User: Which surface of the target does this nanobody cover? The target is a bacterial transcription regulator with a PadR N-terminal domain.

Target sequence: MLPIERLQKSNTIENLWIYILALLKKRKIYAWEIPAVIEQELGFKPGKITPYRVLYRLEKVGFVKSEIKERRRIYQITEKGQKELKKAKKFYQVVIKWLEN

Starting nanobody: QVQLVESGGGSVQAGGSLRLSCAASGKTSSLTDYGWFRQAPGKEREGVAALLIKDRFTYYADSVKGRFTVSLDNAKNTVYLQMNSLKPEDTALYYCAAVDEPGDSDFSPSDYDYWGQGTQVTVSA

The predicted pose of the binder on its target:
Amino acid sequence: MLPIERLQKSNTIENLWIYILALLKKRKIYAWEIPAVIEQELGFKPGKITPYRVLYRLEKVGFVKSEIKERRRIYQITEKGQKELKKAKKFYQVVIKWLEN
Amino acid sequence: QVQLVESGGGSVQAGGSLRLSCAASGKTSSLTDYGWFRQAPGKEREGVAALLIKDRFTYYADSVKGRFTVSLDNAKNTVYLQMNSLKPEDTALYYCAAVDEPGDSDFSPSDYDYWGQGTQVTVSA
Repeated sequence: MLPIERLQKSNTIENLWIYILALLKKRKIYAWEIPAVIEQELGFKPGKITPYRVLYRLEKVGFVKSEIKERRRIYQITEKGQKELKKAKKFYQVVIKWLEN
Repeated sequence: QVQLVESGGGSVQAGGSLRLSCAASGKTSSLTDYGWFRQAPGKEREGVAALLIKDRFTYYADSVKGRFTVSLDNAKNTVYLQMNSLKPEDTALYYCAAVDEPGDSDFSPSDYDYWGQGTQVTVSA
């Protein structure tokens, strides 16, 4: 595996929470839709269980919340989640500055 | 090293119930995930249910959702699969699986390192 491929994996699938929060900031998403939405809008495909593991953990710490709508679970980002997403964006901006002269 | 031993398989009429058990032994404290898989004759091994131990998160194949329930007795290192409303298409060899450091999880046999020998479930019409 090339170094760039390792970087991409570690920054996408292994930190999926960032992208789930970003998607949920745009709109509410049903749990069953989330894997397909990630692949379609972001262009990478996590495993079938990983998005649900991440959603569960995000809800447990209050970054997302869910409810039953039309017999299905739908997720949305919370204010706490939006603040955490903002911190992640700032971190990436700092990292880019480290790579610049 | 981890050993997994399934039990509770058998024959049952359609509409009936069975409860499978999977006893884990060895270095079980490092395990993070359990899974149940099944394989019908001539078919590939497919995921039935998964349980993430610390999160207590459960995931089910669409074909069994609402009928099967996975649970864990952590004190006994035993995971259960309660199978209700059984159908002939549930007939298969059922396997317990486990892993101690999962990466990305795709509900696939390749996600698991430890496997039992399987227990047969036969559902007659």

Advisor: It covers the target's loop around Gly47, Lys48 and Ile49 and the following helix, which displays Thr50, Tyr52, Arg53, Tyr56 and Arg57. All structures and outcomes here are computed predictions, with no experimental measurement behind them. Numbering is sequential along each chain, not by an antibody scheme. Each variant is compared with the parent sequence, the best design up to that point.

User: What does D33G do in CDR1?

Advisor: It scores below the parent sequence and is set aside. The binder's Asp33 forms a salt bridge with target Arg53, which glycine cannot supply. Losing that charge pair is a plausible cause, though the variant has no reliable pose to inspect.

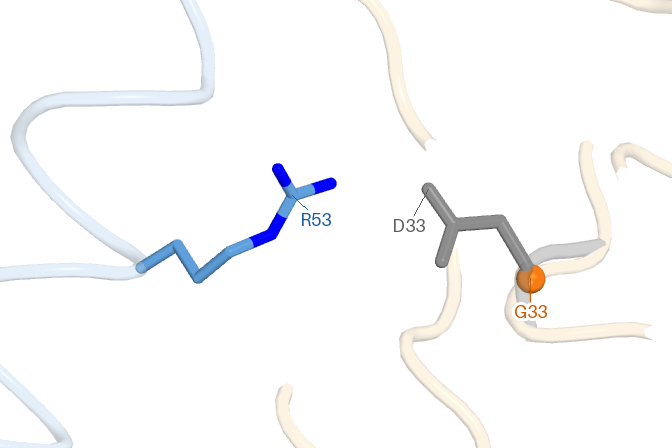
D33G laid onto the earlier pose near target Arg53, with the old side chain gray, the new residue orange and target residues blue. Here and below, any dashes link polar atoms that lie close in one sampled model; the text follows the consensus of the predictions, so the two can differ.

User: And S105Y in CDR3?

Advisor: Predicted affinity falls, so serine stays. Binder Ser105 makes backbone hydrogen bonds with target Lys48, Ile49 and Thr50, and also bonds to Arg53. A tyrosine ring may be too bulky for so close an approach, but its placement is uncertain.

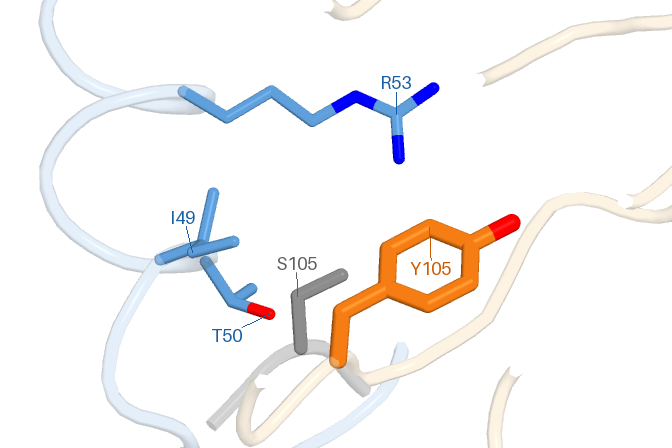
S105Y with target Ile49, Thr50 and Arg53.

User: How does D104V fare?

Advisor: It is a predicted loss and is dropped. Binder Asp104 rests against target Ile13 and Pro46 and hydrogen-bonds to Thr50 and the Gly47 backbone. Valine's side chain cannot form such bonds, which may matter, although no dependable pose emerges.

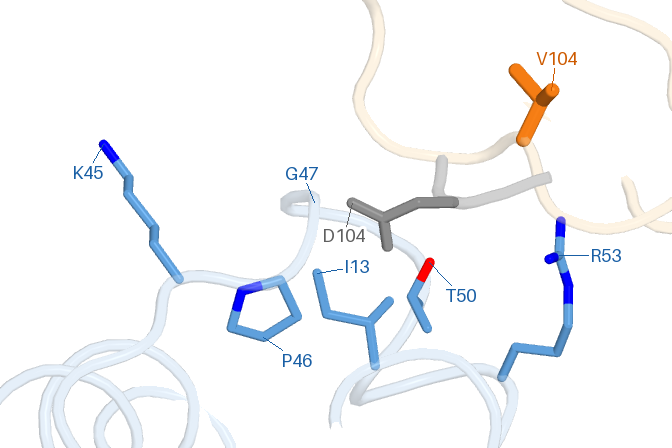
D104V laid onto the earlier pose, with target Ile13, Lys45, Pro46, Gly47, Thr50 and Arg53.

User: What about D55Q in CDR2?

Advisor: Predicted affinity rises, and this variant becomes the parent sequence. Binder Asp55 has a salt bridge with target Arg57, whereas the longer, neutral glutamine bonds to the backbone of target Tyr52 while still touching Tyr56.

The pose also shifts. Binder Leu52, Lys54 and Phe57 gain contact with target Tyr52, Tyr56 and Ile49, respectively, and binder Asp104 gives up its hydrogen bonds to Gly47 and Thr50. The benefit may come from this reseating as a whole.

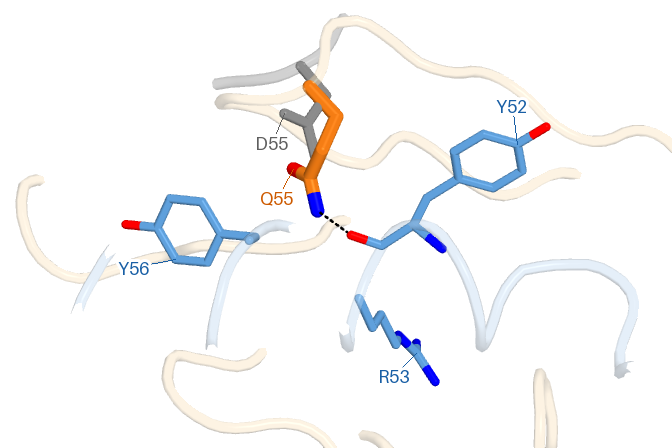
D55Q with the old binder laid onto the new pose, beside target Tyr52, Arg53 and Tyr56.

User: What happens next door with K54R?

Advisor: It scores about level with the parent sequence, which keeps lysine. Both long, positive side chains lie against target Tyr56, so arginine appears to offer nothing new.

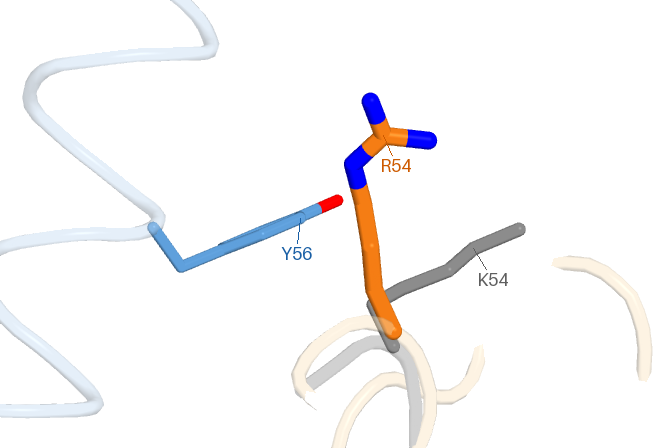
K54R beside target Tyr56.

User: And T32I/K54W?

Advisor: The pair gives a predicted gain, and both replacements carry forward. Binder Thr32 only grazes target Tyr56, while isoleucine settles against the ring. Binder Trp54 reaches target Glu59 and Arg73, hydrogen-bonding to the former and, through its backbone, to the latter. Binder Gln55 trades target Tyr56 for Ala31 and Tyr75, and binder Arg56 meets target Ile68. Broader packing probably helps, but this variant cannot divide the credit between the replacements.

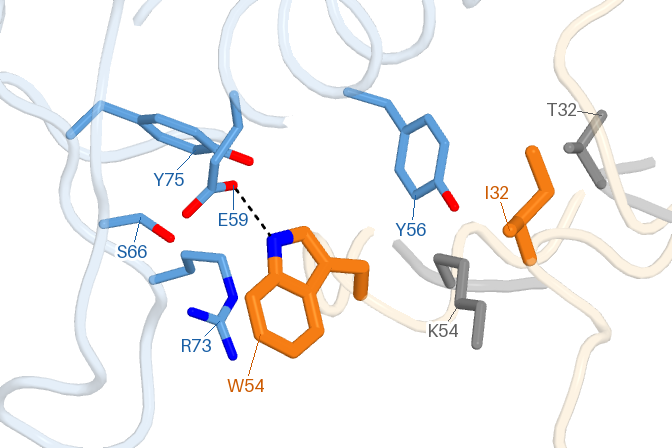
T32I/K54W with target Tyr56, Glu59, Ser66, Arg73 and Tyr75.

User: How does A50I compare?

Advisor: It scores below the parent sequence, so alanine remains. Binder Ala50 scarcely reaches target Ile49, and isoleucine makes fuller contact there. However, binder Asp111 stops packing against target Arg53. The added bulk may disturb neighbouring contacts more than it helps locally.

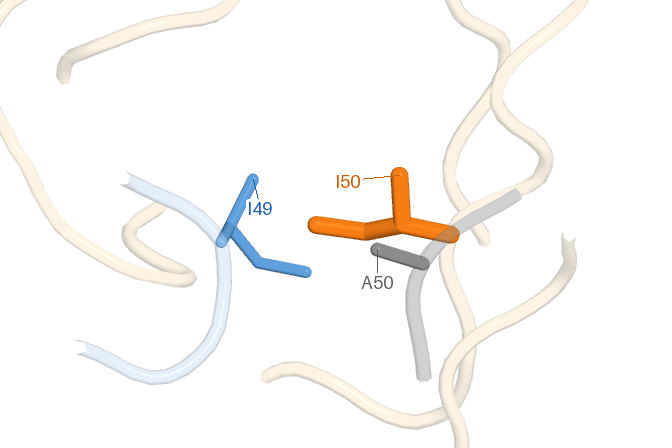
A50I beside target Ile49.

User: What comes of G103L/S105Q?

Advisor: A large predicted loss follows, and neither replacement is kept. In the parent sequence, the Gly103 backbone bonds to target Arg57, while binder Ser105 now only brushes target Thr50 and Arg53. Larger side chains might distort CDR3, but the variant cannot be placed reliably, and either change could be responsible.

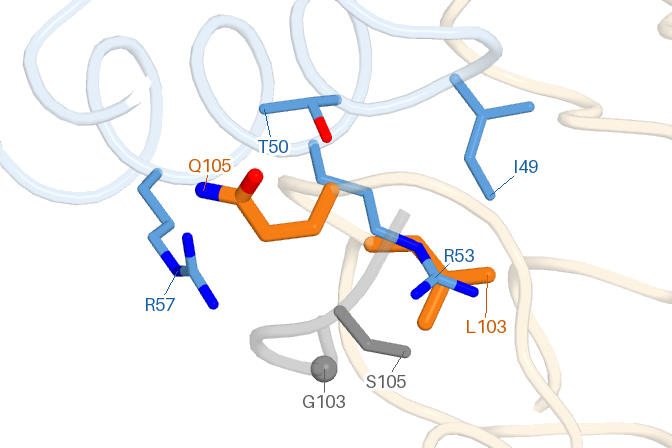
G103L/S105Q laid onto the earlier pose, with target Ile49, Thr50, Arg53 and Arg57.

User: And G103E?

Advisor: Predicted affinity falls steeply, so glycine stays. Glutamate might seem a natural partner for target Arg57, yet no trustworthy pose results. The binder's backbone bond to that arginine may depend on glycine's small size or its ability to adopt unusual backbone angles.

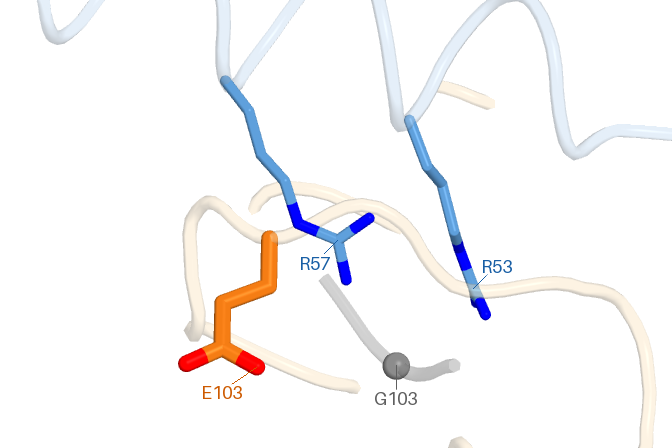
G103E laid onto the earlier pose, with target Arg53 and Arg57.

User: What does L52G do?

Advisor: It scores far below the parent sequence and is discarded. Binder Leu52 lies against both Ile49 and Tyr52 of the target. Glycine removes that hydrophobic bridge and may loosen CDR2, though the variant's binding geometry is unresolved.

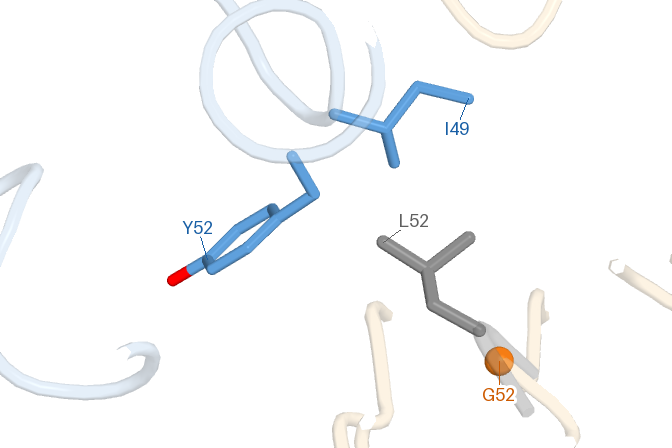
L52G laid onto the earlier pose, with target Ile49 and Tyr52.

User: How about F57I?

Advisor: This scores above the parent sequence and takes its place. Binder Phe57 contacts target Trp32 and Tyr52; isoleucine keeps both and adds Ala31. The compact, branched side chain seems to fit this hydrophobic patch better, even though binder Gln55 loses touch with target Tyr75.

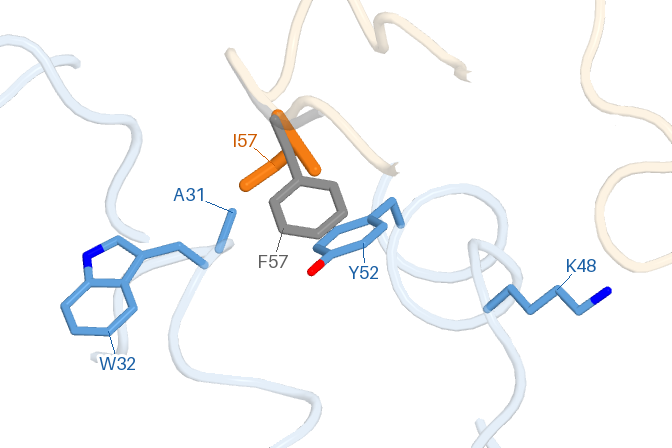
F57I with target Ala31, Trp32, Lys48 and Tyr52.

User: What is the result of S105G?

Advisor: Predicted affinity is essentially unchanged, and serine is retained. Either residue only skims target Thr50. Elsewhere, binder Gln55 regains target Tyr75, while binder Asp111 loses its salt bridge with target Arg53. In this pose, the serine side chain apparently contributes little.

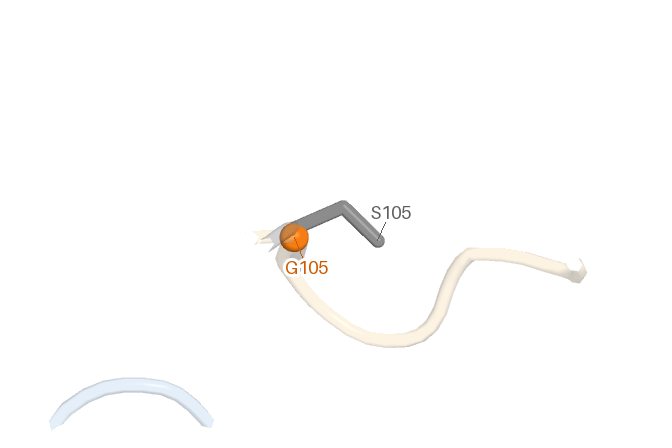
S105G, with no target residue near enough to draw.

User: And W54Y/D104W?

Advisor: Together they give a predicted loss, leaving the parent sequence as it is. Binder Tyr54 keeps tryptophan's contacts with target Tyr56, Glu59 and Arg73, adding hydrogen bonds to Ser66 and Arg73. Binder Trp104 leans on target Val54 and Arg57 but gives up aspartate's salt bridge to Arg57, and the binder's Gly103 bond to it disappears too. A weaker hold on that arginine could outweigh the new bonds, though neither replacement is isolated.

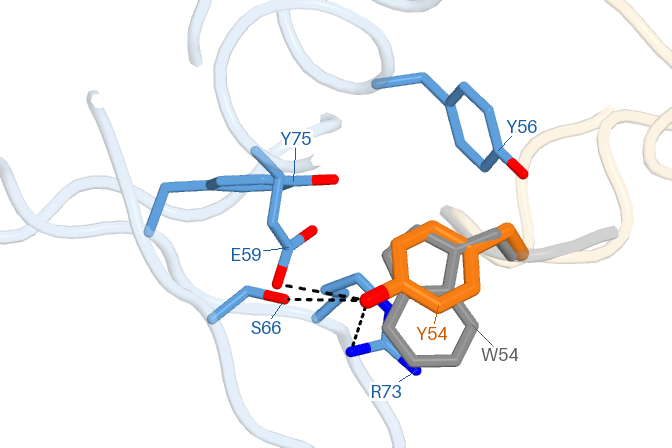
W54Y with target Tyr56, Glu59, Ser66, Arg73 and Tyr75.

User: Where does F107S land?

Advisor: It scores far below the parent sequence and is not adopted. Binder Phe107 covers target Ile49, whereas serine makes no lasting target contact. A backbone bond from binder Pro102 to target Arg57 also goes. Ile49 appears to need a hydrophobic partner here.

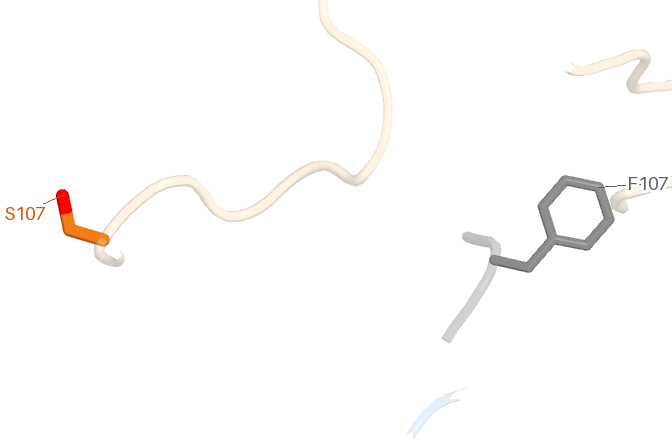
F107S with the old binder laid onto the new pose and no target residue near enough to draw.

User: What about T28P in CDR1?

Advisor: It brings a predicted gain and joins the parent sequence. Neither threonine nor proline touches the target consistently, so contacts do not explain the result. Proline might stiffen the loop in a useful shape, but that is conjecture.

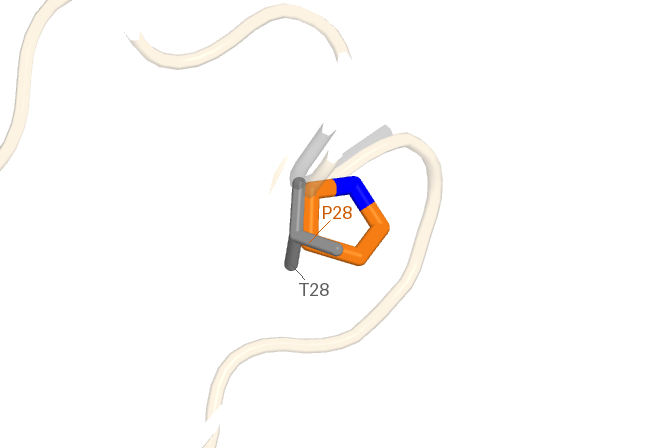
T28P, with no target residue within drawing range.

User: How does Y59F/F107W do?

Advisor: Predicted affinity falls, and both replacements are left behind. Binder Phe59 keeps tyrosine's contacts with target Lys48 and Ile49 and adds Tyr52. Binder Trp107 keeps target Ile49 and adds Lys48. These extra contacts leave the loss unexplained; the missing hydroxyl or the larger ring could be involved.

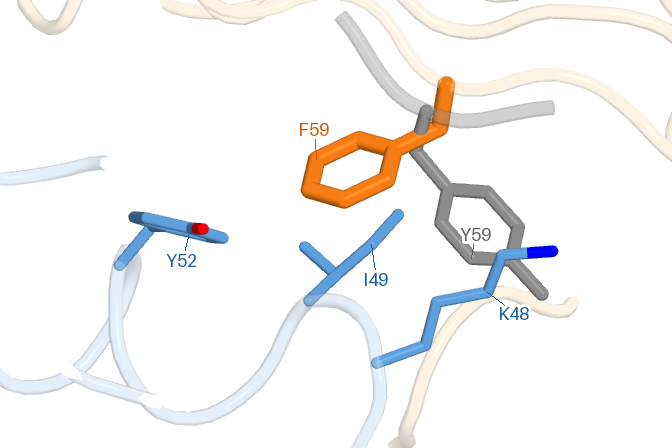
Y59F with target Lys48, Ile49 and Tyr52.

User: And I32A?

Advisor: That is a large predicted loss, so isoleucine stays. Alanine still touches target Tyr56, but offers the ring much less hydrophobic surface, and binder Pro102 no longer rests on target Arg57. The larger side chain may both cover Tyr56 and support CDR3.

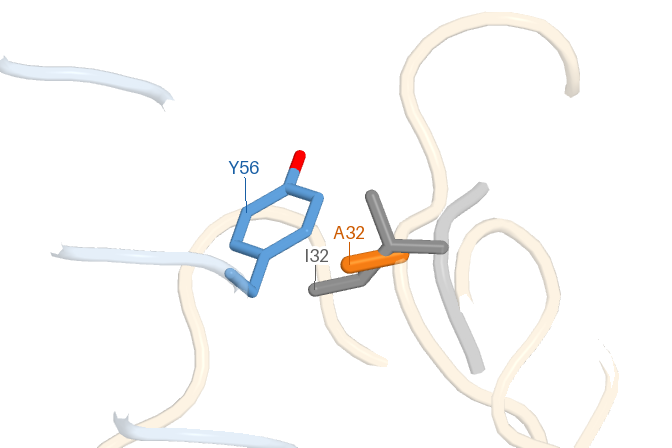
I32A beside target Tyr56.

User: What does D106E do?

Advisor: Predicted affinity falls sharply, and aspartate is kept. Binder Asp106 nestles against target Gly47 and Lys48, bonding to the backbones of Lys48, Ile49 and Thr50 and to the Thr50 side chain. Glutamate loses the Lys48 packing and the Thr50 backbone bond. New bonds to target Arg53 and a salt bridge from binder Asp62 to target Lys48 do not compensate. With charge unchanged, the extra methylene probably spoils the fit at the start of the helix.

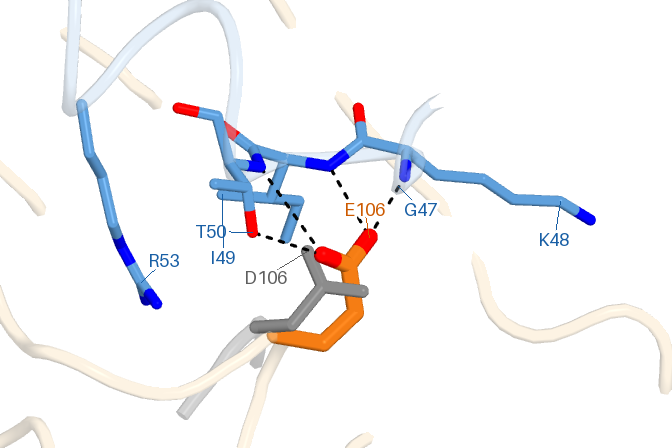
D106E with target Gly47, Lys48, Ile49, Thr50 and Arg53.

User: How about W54D?

Advisor: It scores below the parent sequence, which keeps tryptophan. Aspartate preserves the backbone bond to target Arg73 but loses the packing against Tyr56, Glu59 and Arg73, along with the Glu59 hydrogen bond. Binder Gln55 also loses its bond to target Tyr52. A short acid probably cannot span this patch, and Glu59 may repel it.

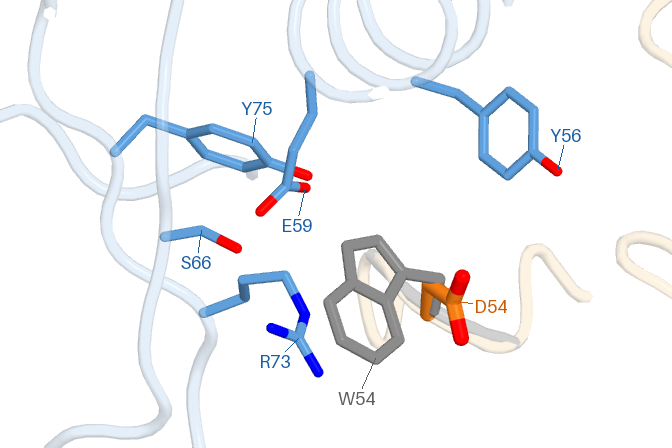
W54D with target Tyr56, Glu59, Ser66, Arg73 and Tyr75.

User: Which design is best overall?

Advisor: The one carrying T28P/T32I/K54W/D55Q/F57I. It scores far above the starting nanobody, and its interface is predicted with confidence.

Final sequence: QVQLVESGGGSVQAGGSLRLSCAASGKPSSLIDYGWFRQAPGKEREGVAALLIWQRITYYADSVKGRFTVSLDNAKNTVYLQMNSLKPEDTALYYCAAVDEPGDSDFSPSDYDYWGQGTQVTVSA

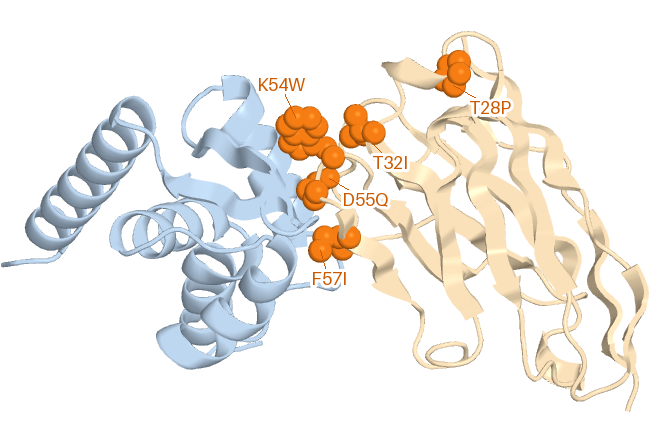
The whole final complex, with the target pale blue, the binder pale orange and side chains that differ from the start as orange spheres.

User: What does this target want from a binder?

Advisor: The predictions favor well-fitted hydrophobic side chains over its exposed nonpolar surface. Binder Leu52 and Phe107, alongside Tyr59, cover target Ile49. Binder Ile57 fits against target Ala31, Trp32 and Tyr52, binder Ile32 covers target Tyr56, and binder Trp54 extends from there to target Glu59 and Arg73.

They also favor precisely placed polar groups. Binder Asp106 has the length to engage the target backbone from Lys48 to Thr50, and neutral Gln55 reaches the backbone of target Tyr52. Binder Asp33 and Asp111 pair with target Arg53, while binder Asp104 and the Gly103 backbone hold target Arg57. Away from the interface, proline is preferred at binder position 28.

The predictions argue most strongly against stripping down the binder's hydrophobic side chains at 32, 52 and 107, replacing Gly103 or lengthening Asp106. Extra bulk at binder position 50 is also disfavored, a reminder that added contact alone does not ensure higher predicted affinity.